# Side-chain swaps in a nanobody against a phytoene/squalene synthase family protein

Target, from Flavobacteriales (possibly a single domain): MKEIFDIVSYRSSEITTKLYSTSFSLGIKALDRELHKPIYAIYGFVRLADEIVDTFHNFDKETLLSKFKHDTHESIKDKISLNPILNSFQDVVNSYNIDLDLVDTF

Starting nanobody: EVQLVESGGGLVQAGGSLRLSCVASGITLDDMLNAWYRQPPGNERDWVATIIAFVTLYADSVKGRFTVSRDNAKNTLYLQMNSLEPEDTATYYCWDGEEQIWGQGTLVTVSS

Co-folded model of the target and the binder:
């Protein structure tokens, strides 16, 4: 069921956040609880994008980045992604009507 | 020492606009998790807006009227408040998620 997958997606973004930054994770927990999930989703997306640009040098990062950008736009349009990080991100973008131009700036 | 200093508060008539500033020292605000909160007189501190990287989130009560932004060159967080209403009267606090610190607050009073 998609509801279970959405739960998995948000948990994956939370795990990503906690593994990459203890200080961000502590900062998020200090915010109101209703903000935790959307902020984890946003951070997980940002972190994945940064890894493509700054870390994955031994891979074809131009192809990875192009695919990442395409999949991001498709996920927002389709309101789903099989990539859990993109799935939670699209849910936040669509729920909060976040401007797609800002997404492209990344 | 890490410090956040808010400014730009004051008295404004309903329908007016005000821009709050939060200057950080001892830390860099670049791509950090930051937020604005407000505490109406005699009430608890309420969330107003959050900025994380390029994404901004807003409380329903301020959507479409308030805009949070960050100027990395000035190490400053901003809150642009438009179409102000008397219920926006509060002390506004800037918050940094990396250090989990608050500013001292700046008072905004909206008169009818």
């Amino acid at each position: 069921m998609k509801e279970i997958f959405d739960i998995v997606s948000y948990r994956s973004s939370e795990i990503t956040t906690k593994l990459y930054s203890t200080s961000f994770s502590l900062g998020i927990k200090a915010l109101d609880r209703e903000l935790h999930k959307p902020i984890y989703a946003i951070y997980g997306f940002v972190r994945l994008a940064d890894e493509i640009v700054d870390t994955f040098h031994n891979f074809d990062k131009e192809t990875l980045l192009s695919k990442f950008k395409h999949d991001t736009h498709e996920s927002i349009k389709d309101k789903i992604s099989l990539n859990p990080i993109l799935n939670s991100f699209q849910d936040v973008v669509n729920s909060y009507n976040i401007d797609l131009d800002l997404v492209d700036t990344f | 020492e890490v410090q956040l200093v808010e400014s730009g508060g004051g008295l404004v008539q309903a329908g007016g606009s005000l821009r709050l500033s939060c200057v950080a020292s001892g830390i860099t605000l670049d791509d950090m998790l930051n937020a604005w909160y407000r505490q109406p007189p005699g009430n608890e501190r309420d969330w107003v807006a959050t900025i994380i990287a390029f994404v901004t989130l807003y409380a329903d009560s301020v959507k479409g009227r308030f805009t949070v932004s960050r100027d990395n060159a000035k190490n400053t967080l901003y809150l642009q408040m438009n179409s102000l209403e008397p219920e926006d009267t509060a002390t506004y606090y800037c918050w940094d998620g990396e250090e989990q610190i608050w500013g001292q607050g700046t008072l905004v009073t909206v008169s009818s």

The site is mostly helical. The nanobody's CDR1 and CDR3 sit near target F24, G27 and L31, while CDR2 reaches toward target I42, Y96 and L102. Numbering is sequential along each chain, without an antibody scheme. All structures and effects on binding are computed predictions, not measurements. Swaps are always in the nanobody, and the starting design is the first running best.

## 1. Q100I

Q100 in CDR3 rests against target L26 and G27. What does isoleucine do here?

Result: The predicted effect is neutral, and Q100 stays. Isoleucine touches the same residues, apparently gaining nothing from being nonpolar.

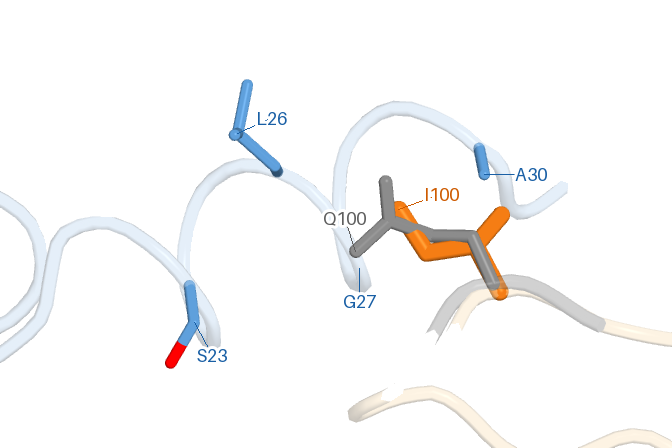
Q100I near target S23, L26, G27 and A30, with the old side chain gray, the new orange and the target blue. Dashes in these pictures mark polar contacts in a single prediction; the text follows the consensus of the predictions, so the two can differ.

## 2. L57I

L57 in CDR2 contacts target Y96. Does moving its branch point matter?

Result: The mutant is more likely to bind, by the model, and becomes the running best. I57 keeps target Y96 and adds I98, suggesting a better nonpolar fit. Nanobody L33 also gains target G27.

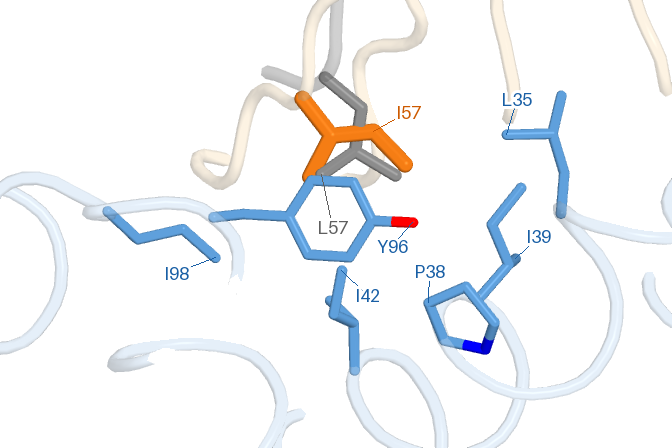
L57I near target I42, Y96 and I98.

## 3. I52E

I52 in CDR2 lies against target F24, I39 and I42. How does glutamate fare?

Result: The predicted effect is strongly negative, so I52 stays. Glutamate keeps those neighbors and hydrogen-bonds to the backbone of target Y43, but contacts elsewhere with target G27 and V46 are lost. Burying a charge probably costs more than the bond repays.

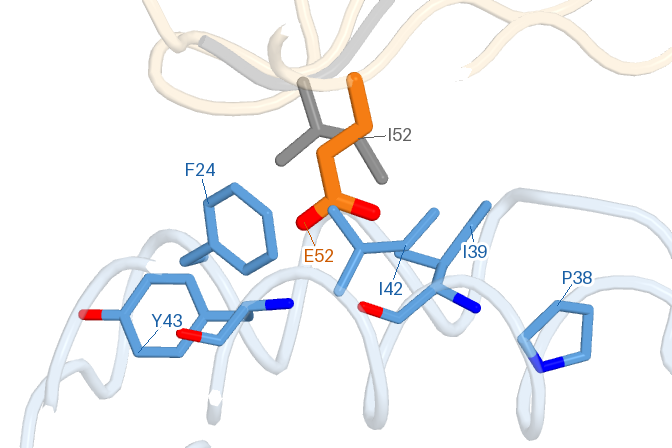
I52E near target F24, I39, I42 and Y43.

## 4. A35Y

A35 in CDR1 only grazes target L31. What happens with tyrosine?

Result: This mutant is expected to be a much weaker binder and is dropped. It cannot be placed reliably on the target, so contacts offer no explanation. The ring may simply lack room.

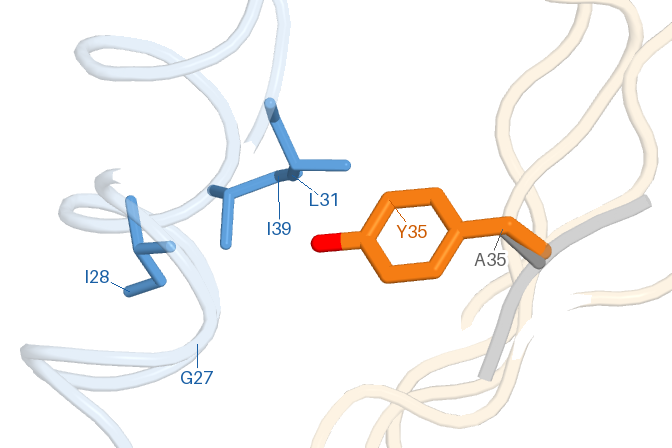
A35Y near target G27, I28, L31 and I39.

## 5. I52L

How does leucine compare with I52 against target F24, I39 and I42?

Result: The model rates binding less likely, and I52 stays. Leucine trades target I39 for Y43, while nanobody L33 loses target G27 and nanobody F54 loses target V46. With size unchanged, branching close to the backbone seems to matter.

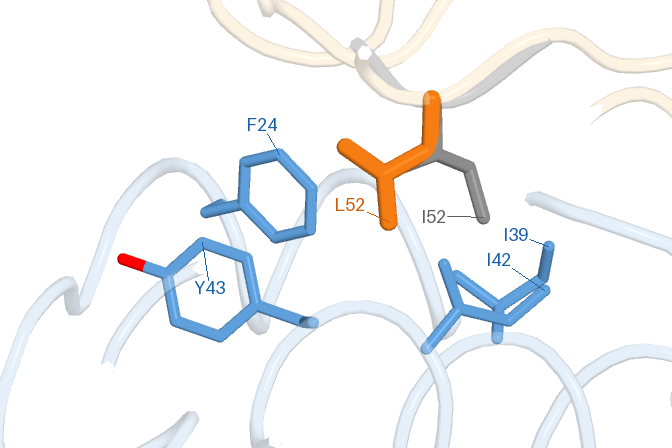
I52L near target F24, I39, I42 and Y43.

## 6. V55I

V55 in CDR2 touches target I42 and I98. What does isoleucine's extra carbon do?

Result: The predicted effect is positive, and V55I joins the running best. I55 also reaches target F45 and F89, probably filling spare hydrophobic space. Nanobody F54 gains target T105.

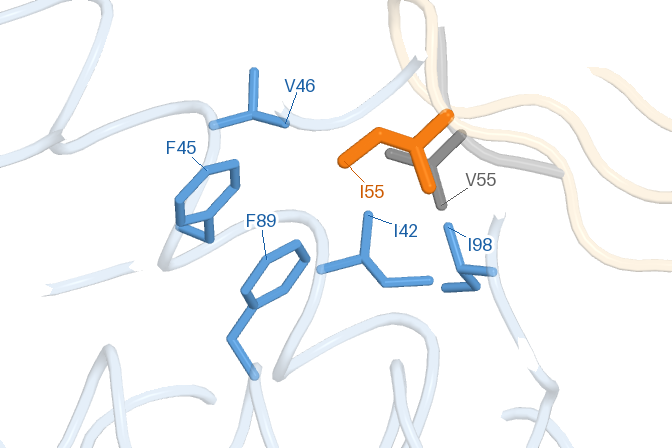
V55I near target I42, F45, F89 and I98.

## 7. M32V

M32 in CDR1 just brushes target F24. What follows from shortening it to valine?

Result: Predicted binding is about the same, so M32 stays. Valine is equally peripheral, which may explain the indifference, although nanobody Q100 loses target G27.

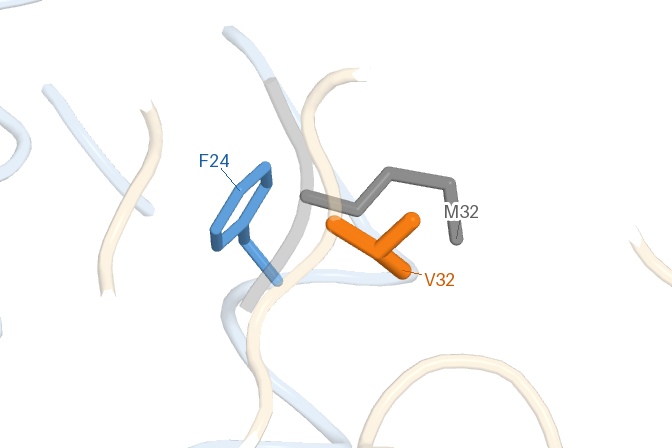
M32V near target F24.

## 8. L33V

L33 in CDR1 nestles among target F24, G27, I28, L31 and I39. How does valine compare?

Result: The mutant is far less likely to bind, by the model, and is dropped. V33 reaches only target F24, which nanobody I52 now loses. Valine appears too short to span this patch.

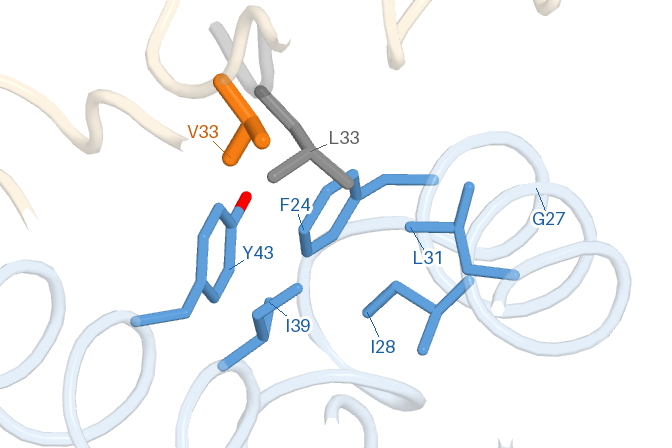
L33V near target F24, I28, L31 and I39.

## 9. L33G and Y58E

L33 contacts target F24, G27, I28, L31 and I39, while Y58 in CDR2 skims target Y96. What do glycine at 33 and glutamate at 58 do together?

Result: A much weaker binder is expected, and neither swap is kept. G33 hardly reaches target F24, E58 has no stable partner, and nanobody F54 loses target L102. Lost leucine packing is a plausible cause, but this mutant cannot separate the swaps.

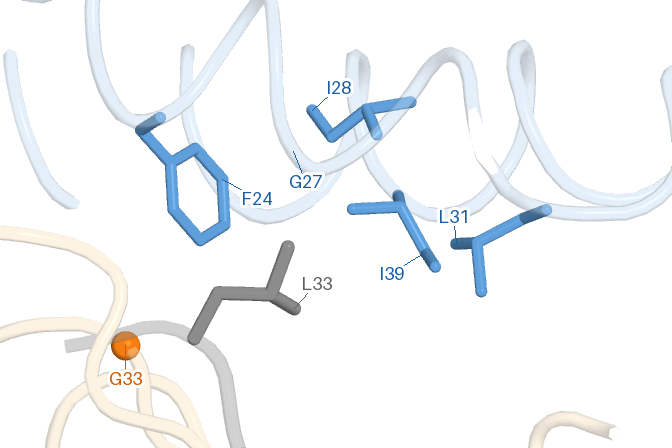
L33G near target F24, I28, L31 and I39.

## 10. Y58E

Y58 makes only glancing contact with target Y96. What does glutamate do alone?

Result: The prediction is essentially unchanged, and Y58 stays. E58 likewise grazes target Y96. This points to L33G as the main cause of the previous loss.

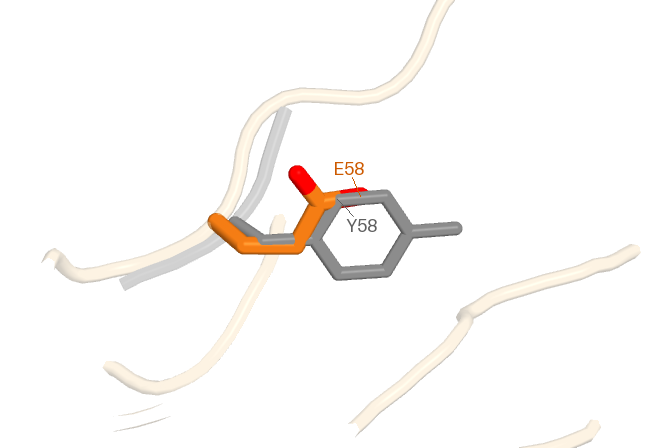
Y58E, with no target residue close enough to draw.

## 11. L33M and I55E

L33 covers the patch around target F24 and L31, and I55 meets target I42, F45, F89 and I98. How do methionine at 33 and glutamate at 55 fare?

Result: The predicted effect is strongly negative, and both are dropped. No reliable bound arrangement emerges. A charge among hydrophobic residues is a likely problem, though the more flexible methionine may contribute.

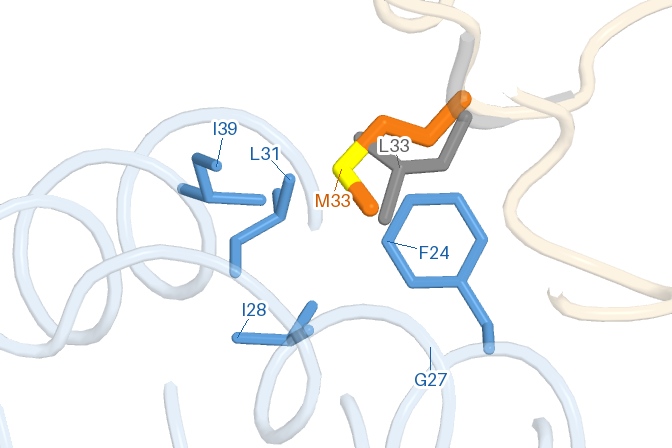
L33M, laid onto the earlier design's pose, near target F24, I28, L31 and I39.

## 12. G97L

G97 in CDR3 lightly touches target S23 and G27. What does adding a leucine side chain do?

Result: The model finds binding about as likely, so G97 stays. L97 meets target F24, G27 and I28, and nanobody W95 gains target A30. However, nanobody L33 loses target G27 and I28, so the packing may merely be redistributed.

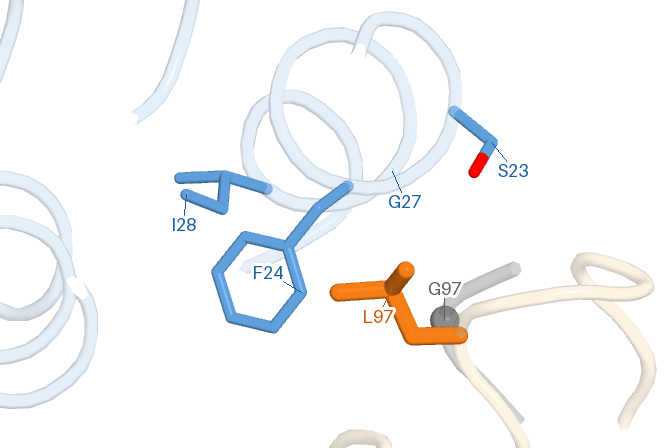
G97L near target S23, F24, G27 and I28.

## 13. I55R

I55 sits among target I42, F45, F89 and I98. What happens with arginine?

Result: The mutant is expected to bind far more weakly, and I55 stays. The model settles on no dependable placement. A long, charged side chain probably suits this hydrophobic pocket poorly.

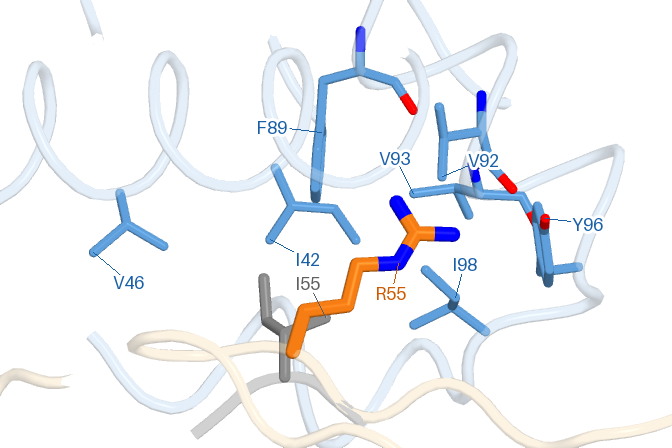
I55R, laid onto the earlier design's pose, near target I42, F89 and I98.

## 14. I52V

I52 still contacts target F24, I39 and I42. How does the smaller valine compare?

Result: A stronger binder is expected, and I52V enters the running best. Valine keeps those contacts, and nanobody M32 now rests on target F24. Retaining the beta branch with less bulk may let the surfaces settle together.

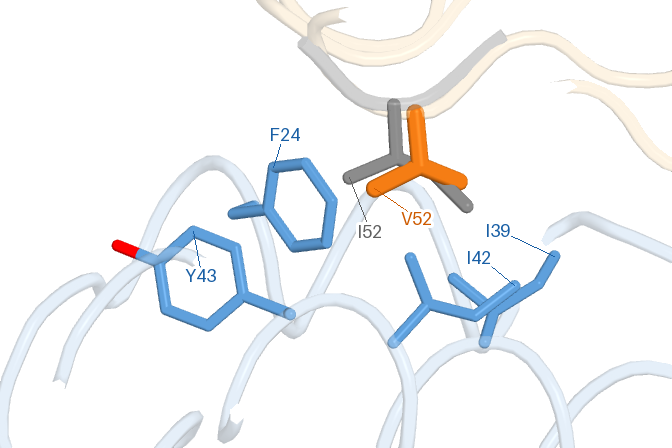
I52V near target F24, I39, I42 and Y43.

## 15. F54Y and G97N

F54 in CDR2 now lies against target V46, L102 and T105, while G97 grazes target S23 and G27. What do tyrosine at 54 and asparagine at 97 do together?

Result: The predicted effect is positive, and both join the running best. Y54 keeps the ring's contacts, while N97 touches target G27 and hydrogen-bonds to the backbone of target F24. Nanobody W47, V52 and I55 gain target Y96, Y43 and L102, respectively. Nanobody L33 loses target G27 and I28, and I55 loses target F45. The hydrogen bond may help, but neither swap can be credited alone.

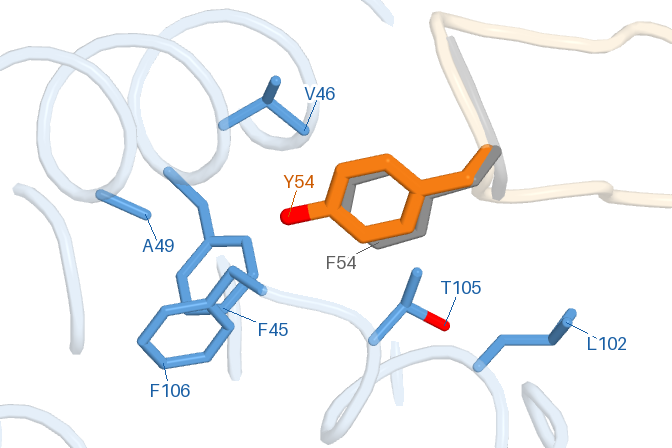
F54Y near target V46, L102 and T105.

## 16. A53P

A53 in CDR2 contacts target V46. What does proline do here?

Result: By the model, binding is far less likely, and A53 stays. There is no trustworthy complex to inspect, but proline's constrained backbone may distort the loop carrying V52, Y54 and I55.

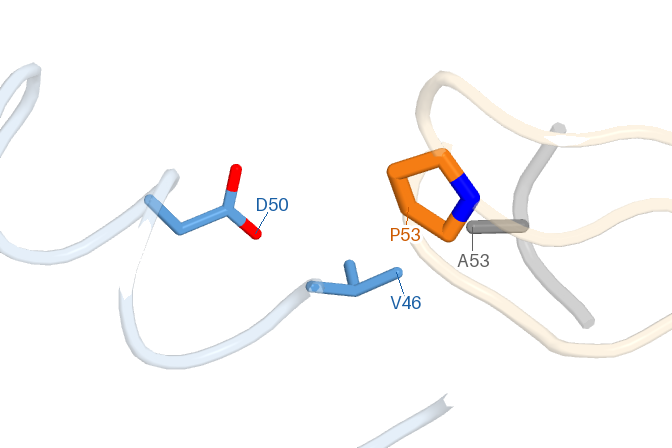
A53P near target V46 and D50.

## The final design and what the target wants

The overall best is mutant 15, carrying I52V, F54Y, V55I, L57I and G97N. It is expected to be a much stronger binder than the start, and its interface is predicted with confidence.

Final nanobody: EVQLVESGGGLVQAGGSLRLSCVASGITLDDMLNAWYRQPPGNERDWVATIVAYITIYADSVKGRFTVSRDNAKNTLYLQMNSLEPEDTATYYCWDNEEQIWGQGTLVTVSS

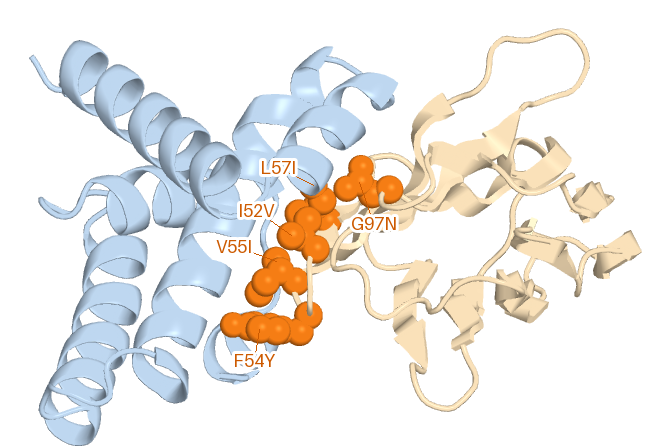
The final complex, with the target pale blue, the nanobody pale orange and side chains that differ from the start as orange spheres.

The predictions favor closely fitted, beta-branched nonpolar side chains in CDR2: valine at 52 against target F24, I39, I42 and Y43, and isoleucines at 55 and 57 around target I42 and I98. In CDR1 they favor leucine at 33, long enough to span target F24, L31 and I39. Tyrosine at 54 and a hydrogen-bonding asparagine at 97 are favored as a pair. Nanobody Y37, W47 and W95 add aromatic contacts, though no swap tests them.

The single swaps at 32, 58, 97 and 100 make little predicted difference. The predictions argue against charge at 52 or 55, leucine at 52, shorter side chains at 33, a bulky ring at 35 and proline at 53.